Much of this site on sialate O-acetylesterase from Clostridioides difficile is oily, but its aromatic and aliphatic side chains are interspersed with lysines, glutamates and polar backbone. A binder has to cover the nonpolar surface while accommodating groups that are costly to pull away from water.

Target sequence: MENIDVFLLIGQSNARGLGNPKESIIPNENCFEYLSTDEIINMRCELETSEGDGTIAPAFSNEWNKLTGNKVCFIHNAKDGSRIKNWNHDNNWFLNDTIEKFNTGCTTLSKHYNIENKYVIWIQGESDAKYGSDVLYYKESLKKIAYRLKEECMIDKML

The first baseline is an 84-residue helical minibinder: NRSSGPRSPFLQVFKALYREYKKNNGDDDFFDDIDDDFFDNIDDEEDFDKVMVMVFKMFSKRWSESQARIVVAIKRDIFFEVFD

In silico complex, binder last:
């Protein structure tokens, strides 16, 4: 089976693309997205939970594939406007939903590919900065999230 | 890089994304101290932090530089504590 790296893109959905200003970035045929419908599709310019034009995923995936030779799959679960506390309280539906989607996606992907690496890209903190969240609280909260992802999703690295 | 050598694929990919960003967006004062030689000479954690701040600035419509630096420092600490 071909090698694939799986990327969980989570947090807030406010990321912009790096395409040519006259043309949209089109992900190559080695770039995929796993959807909440349990489908694997060729990656598009917008991911399932995007709130606007593009994310880092198309440009990132093209470059990752070019550099590593591995296929790329993104699993996206963004919660617009969320603060870190919305990800880290006892009945955290955001994080629970994310873990379930990621693990189900990895199970489905493993039927077709050899999953080599599992990564998280965490793009969050804008709302916390806007509302003045405590820095120590933010750090401790993100640490708990990281430990859950490492233990429950077998994440290799989180950025 | 502490995850693989020579530096992890993340750093190299973000270098490539930065080059495309500069090509498409022109001058951004925040990145004035980053040139092609910067990525060839990344030797410590401070340089990695600069790359990660660049990444968050490139991909966030609403991040200030000071906000990005705080979050990146936290993420770096968690990266090494939890994953290294």
């Amino acid at each position: 089976m071909e090698n694939i790296d799986v990327f969980l893109l989570i947090g807030q959905s406010n990321a912009r693309g790096l395409g040519n200003p006259k043309e949209s970035i089109i992900p190559n045929e080695n770039c995929f997205e796993y959807l909440s419908t349990d489908e694997i599709i060729n990656m598009r310019c917008e991911l399932e939970t995007s709130e606007g034009d593009g994310t880092i995923a198309p440009a990132f995936s093209n470059e990752w594939n070019k550099l590593t030779g591995n296929k790329v799959c993104f699993i996206h679960n963004a919660k617009d406007g969320s603060r870190i506390k919305n990800w880290n309280h006892d009945n955290n539906w955001f994080l629970n939903d994310t873990i379930e989607k990621f693990n189900t996606g990895c199970t489905t992907l493993s039927k077709h590919y050899n999953i080599e690496n599992k990564y998280v890209i965490w793009i969050q903190g804008e709302s916390d900065a806007k509302y003045g969240s405590d820095v120590l609280y933010y750090k401790e909260s993100l640490k708990k999230i990281a430990y859950r992802l490492k233990e429950e999703c077998m994440i290799d690295k989180m950025l | 890089n502490r995850s693989s050598g020579p530096r992890s694929p993340f750093l190299q990919v973000f270098k490539a994304l930065y080059r495309e960003y500069k090509k498409n967006n022109g001058d951004d004062d925040f990145f004035d101290d980053i040139d092609d030689d910067f990525f060839d000479n990344i030797d410590d954690e401070e340089d990695f932090d600069k790359v990660m701040v660049m990444v968050f600035k490139m991909f966030s419509k609403r991040w200030s530089e000071s906000q990005a630096r705080i979050v990146v420092a936290i993420k770096r600490d968690i990266f090494f504590e939890v994953f290294d």

Every structure and every effect on binding described here comes from computation rather than experiment. Each mutant is made from, and compared with, the baseline, meaning the best design so far.

## Asp77Glu

Lengthening an acid in the binder's helix 4 with Asp77Glu leaves predicted binding about the same. The aspartate only grazes target Lys139, while glutamate, one carbon longer, forms salt bridges with both Lys139 and Lys143. Such pairs may gain little in competition with water, and the substitution is not kept.

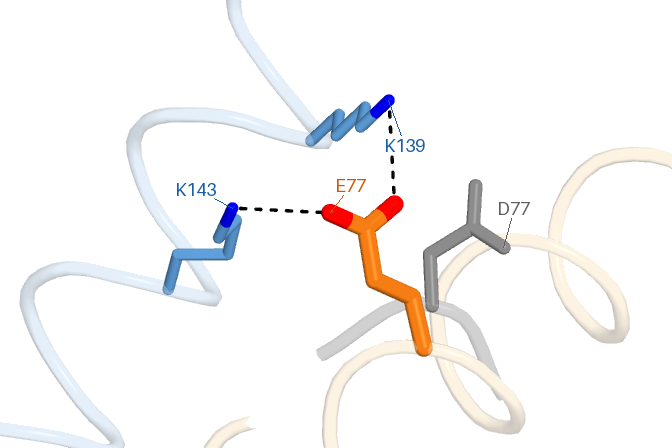
Asp77Glu beside target Lys139 and Lys143, with the old side chain gray, the new one orange and target residues blue. In every panel, a dashed line is a polar contact in that particular model; some don't hold up in repeat predictions, and the text doesn't count them.

## Asn25His and Glu81Asp

Asn25His in helix 1 and Glu81Asp in helix 4 together finish level with the baseline. Histidine reaches target Asn20 from a previously idle position, but the shortened acid loses its salt bridge to target Lys143. The effects may cancel, or both may be small.

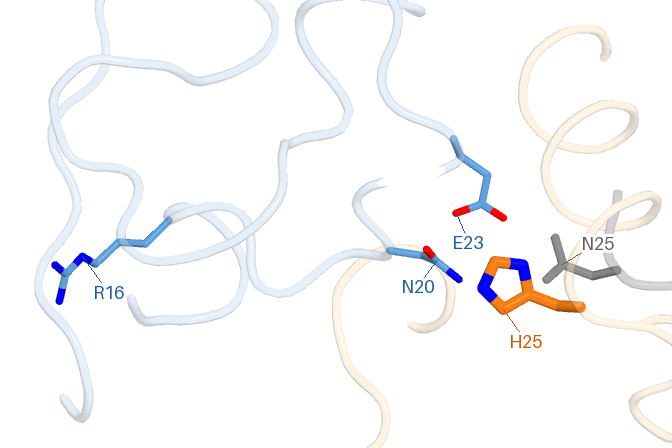
Asn25His with target Arg16, Asn20 and Glu23.

## Phe79Tyr

The prediction hardly moves with Phe79Tyr, so the starting design stays. This helix 4 ring still rests on target Leu159 and now touches Lys157 too, suggesting room for a hydroxyl but no reward for it.

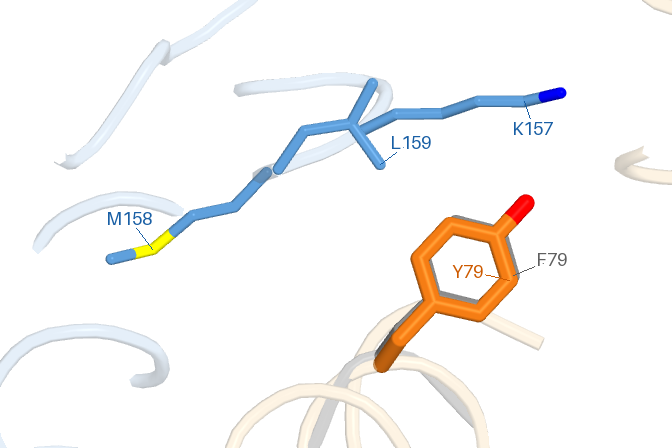
Phe79Tyr beside target Lys157, Met158 and Leu159.

## Glu20Lys

Glu20Lys, a charge reversal in helix 1, gives a better predicted binder and becomes the baseline. The glutamate only brushes target Leu18, whereas lysine forms a salt bridge with target Glu63. That attraction plausibly outweighs repulsion from the target's nearby Lys66. Near the binder's N-terminus, the Pro6 backbone also gains a hydrogen bond to target Lys157, and Arg7 settles against target Leu159.

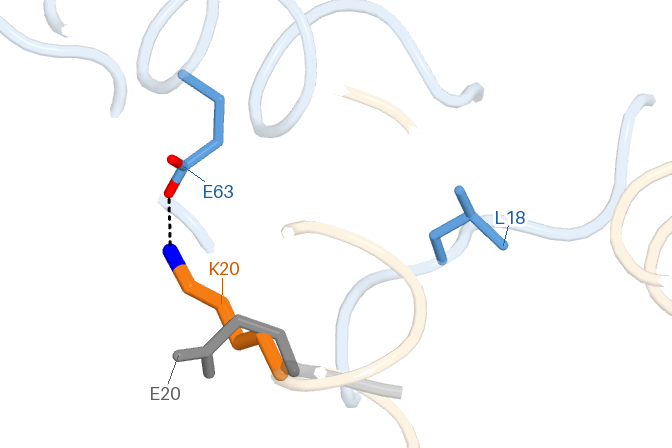
Glu20Lys with target Leu18 and Glu63.

## Phe10Leu and Trp63Met

The mutant carrying Phe10Leu and Trp63Met comes out behind in the prediction. In helix 1, Phe10 nestles among target Phe60, Trp64, Tyr119 and Leu159, and leucine no longer reaches Tyr119. In the binder's loop, methionine retains tryptophan's contacts with target Gly125 and Glu126. This points toward position 10, though either lost ring could matter.

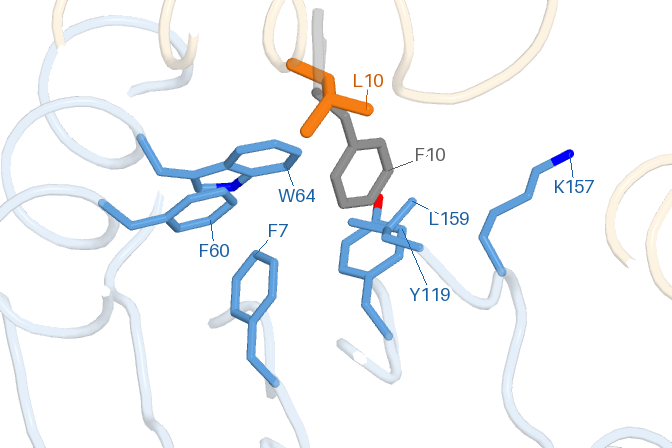
Phe10Leu among target Phe7, Phe60, Trp64, Tyr119, Lys157 and Leu159.

## Ser60Arg

Ser60Arg, in the loop after helix 3, makes a poorer predicted binder. Serine skims target Glu126, and the much larger arginine merely skims target Asn14, finding no salt bridge. The contacts recently gained by binder Pro6 and Arg7 disappear, so the cost may be indirect.

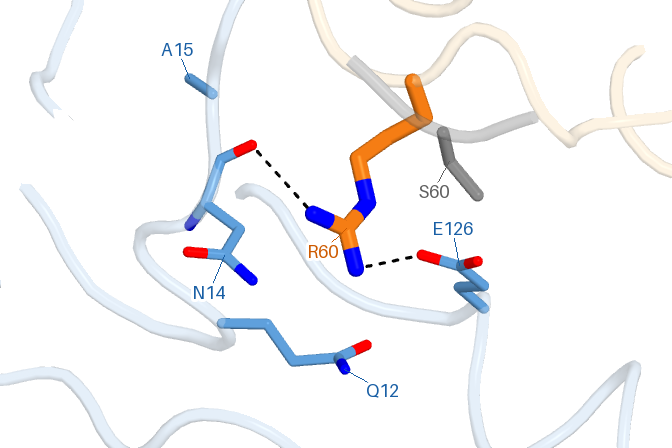
Ser60Arg with target Gln12, Asn14, Ala15 and Glu126.

## Phe14Leu and Phe79Tyr

Combining Phe14Leu with Phe79Tyr puts the design behind in the prediction. Leu14 in helix 1 still touches target Phe60, while Tyr79 keeps target Lys157 but loses Leu159. Since the tyrosine alone makes little difference, the smaller residue at 14 is a reasonable suspect, although that comparison uses an earlier baseline.

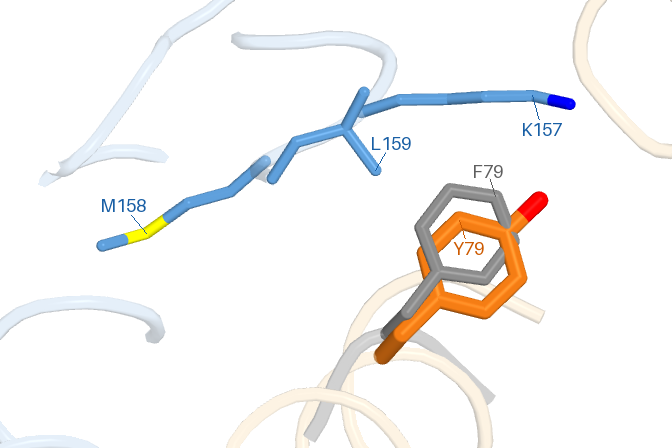
Phe79Tyr in this double mutant, with target Lys157, Met158 and Leu159.

## Asn24Asp and Phe79Ile

Predicted binding is poorer with Asn24Asp and Phe79Ile. Position 24 in helix 1, previously without a steady partner, now puts a negative charge near target Glu23. At 79, branched isoleucine holds on to target Leu159 but trades Lys157 for Met158. Repulsion, loss of the flat ring, or both could be responsible.

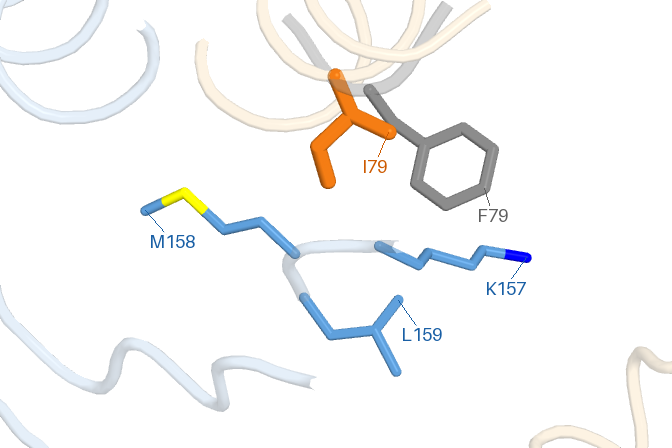
Phe79Ile beside target Lys157, Met158 and Leu159.

## Phe10Asp and Asn25Gln

Phe10Asp with Asn25Gln trails the baseline in the prediction. Aspartate forms a salt bridge with target Lys157 but abandons Phe60, Trp64 and Tyr119, while binder position 25 loses only a faint touch on target Asn20. An ion pair is probably poor compensation for leaving an aromatic cluster unfilled.

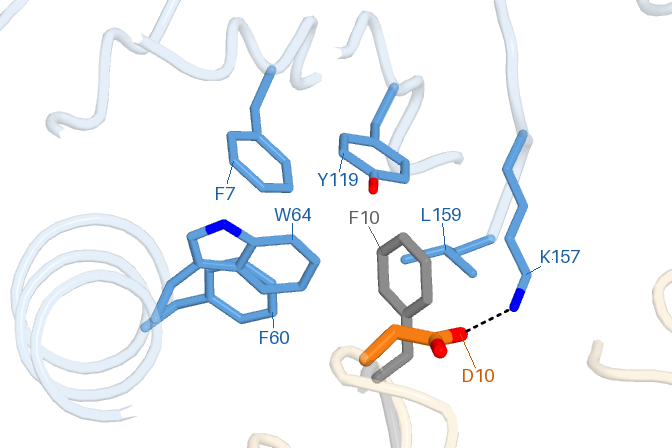
Phe10Asp among target Phe7, Phe60, Trp64, Tyr119, Lys157 and Leu159.

## Arg7Tyr and Lys75Gln

Arg7Tyr with Lys75Gln comes out ahead in the prediction, and both enter the baseline. In helix 1, tyrosine keeps arginine's contact with target Leu159 and adds Lys157. In helix 4, lysine's hydrogen bond to the backbone of target Trp122 gives way to glutamine's bonds with the target's Gln124 backbone and Tyr138, plus packing against Leu142.

A neutral amide can both donate and accept hydrogen bonds, and it is cheaper to bury than a charge. That may explain the gain, but neither substitution is tested alone.

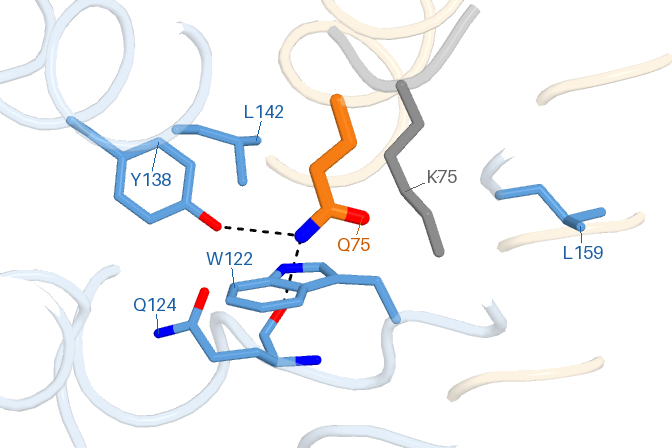
Lys75Gln with target Trp122, Gln124, Tyr138, Leu142 and Leu159.

## Val13Ala and Phe59Leu

Trimming two side chains with Val13Ala and Phe59Leu yields a poorer predicted binder. Alanine in helix 1 keeps target Phe60 and Glu63 but falls short of Trp64. In helix 3, leucine retains target Ala15 and Ile123 and adds Asn14, but loses Ile56 and a backbone hydrogen bond to target Gln12. Thinner packing at either position could account for the result.

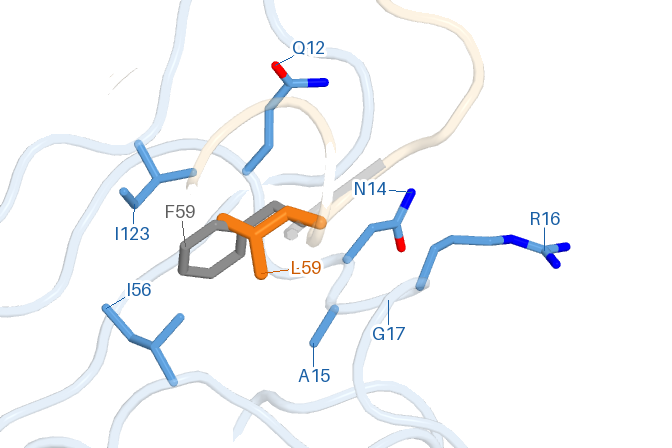
Phe59Leu with target Gln12, Asn14, Ala15, Ile56 and Ile123.

## Phe10Ile and Phe59Tyr

The pair Phe10Ile and Phe59Tyr falls behind in the prediction. Isoleucine misses target Phe7, which the baseline's ring reaches. Tyr59 shifts from target Ile56 toward Asn14 and touches target Gln12 without the backbone hydrogen bond. The effects cannot be separated, though every mutant replacing binder Phe10 has lost ground.

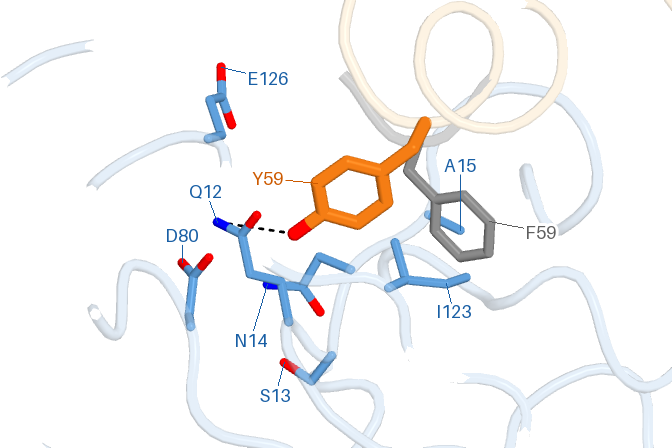
Phe59Tyr with target Gln12, Asn14, Ala15 and Ile123.

## Phe79Arg and Val82Pro

With Phe79Arg and Val82Pro, both in helix 4, the design is a far poorer predicted binder. In this baseline, Phe79 sits among target Trp122, Leu142, Ala146, Met158 and Leu159, of which arginine keeps only Leu159. Proline gives up valine's packing against target Ala146 and Lys150, though the backbone hydrogen bond to Lys150 survives. A charge in an oily pocket and a proline in a helix are both plausible causes.

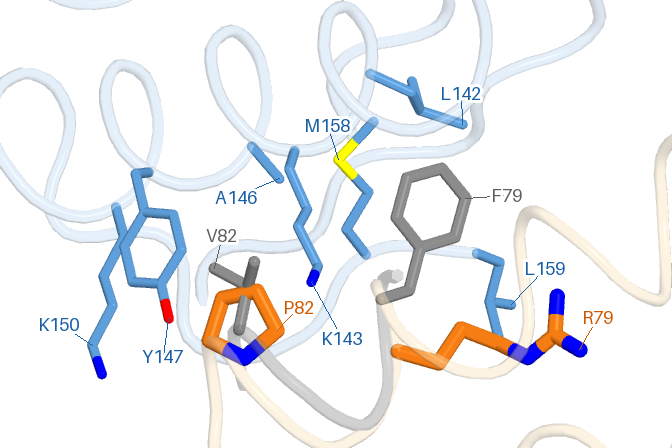
Phe79Arg and Val82Pro with target Leu142, Ala146, Tyr147, Lys150, Met158 and Leu159.

## Ile78Glu

Ile78Glu, also in helix 4, comes out behind in the prediction. Isoleucine lies against target Lys139, Leu142 and Lys143, and glutamate keeps these neighbors while forming a salt bridge with Lys143. The leucine and the lysines' hydrocarbon stems probably make this spot too nonpolar for the bridge to repay stripping water from a carboxylate.

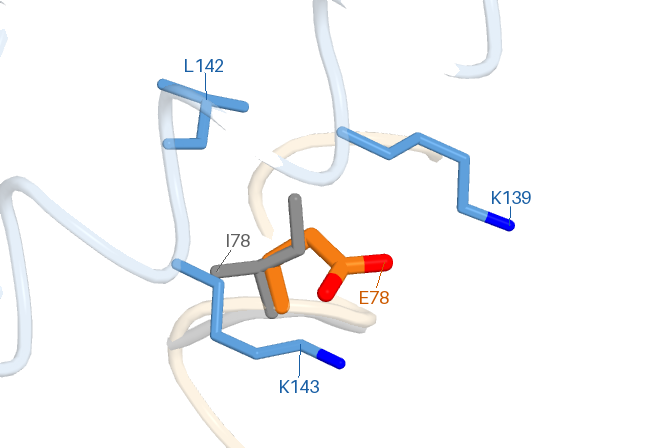
Ile78Glu beside target Lys139, Leu142 and Lys143.

## Pro6Leu and Phe59Leu

Pro6Leu with Phe59Leu is roughly a tie in the prediction, and the baseline stands. In the N-terminal loop, Leu6 touches target Lys157 as proline does, while Leu59 retains only target Ile123. The ring at 59 therefore looks dispensable, implicating Val13Ala in the earlier pairing, unless Leu6 is compensating here.

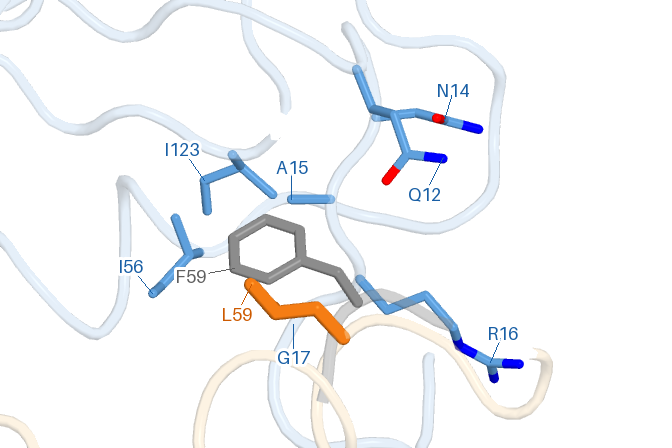
Phe59Leu in this double mutant, with target Gln12, Ala15, Ile56 and Ile123.

## What this target wants

The best design carries Arg7Tyr, Glu20Lys and Lys75Gln, and it is a far better predicted binder than the start, with a confidently modelled interface.

Final sequence: NRSSGPYSPFLQVFKALYRKYKKNNGDDDFFDDIDDDFFDNIDDEEDFDKVMVMVFKMFSKRWSESQARIVVAIQRDIFFEVFD

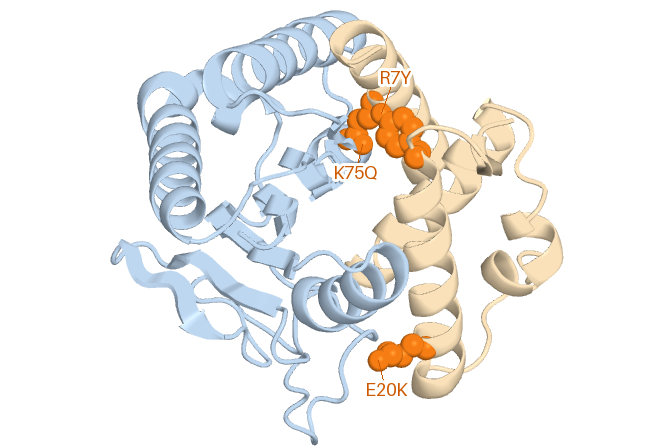
The final complex, with the target pale blue, the binder pale orange and the substituted side chains as orange spheres.

The predictions favor a nonpolar core carried largely by two binder helices. In helix 1, Phe10, Val13, Phe14 and Leu17 cover the patch around target Phe60 and Trp64, with an aromatic ring apparently preferred at 10. In helix 4, Ile78, Phe79 and Val82 cover the surface around target Leu142 and Ala146. Position 79 tolerates tyrosine in the starting design, and position 59 in helix 3 accepts leucine in one pairing.

Around that core, the predictions favor lysine over glutamate at binder position 20, although its salt bridge to target Glu63 is not among the final model's contacts. They also favor the combination of an aromatic at 7 and a neutral, hydrogen-bonding amide at 75.

They argue against shrinking helix 1's hydrophobic side chains, placing charges at 10, 78 or 79, or putting arginine at 60 or proline at 82, though only the changes at 60 and 78 are tested alone. An extra salt bridge does not reliably improve predicted binding, especially when it costs a well-packed nonpolar side chain.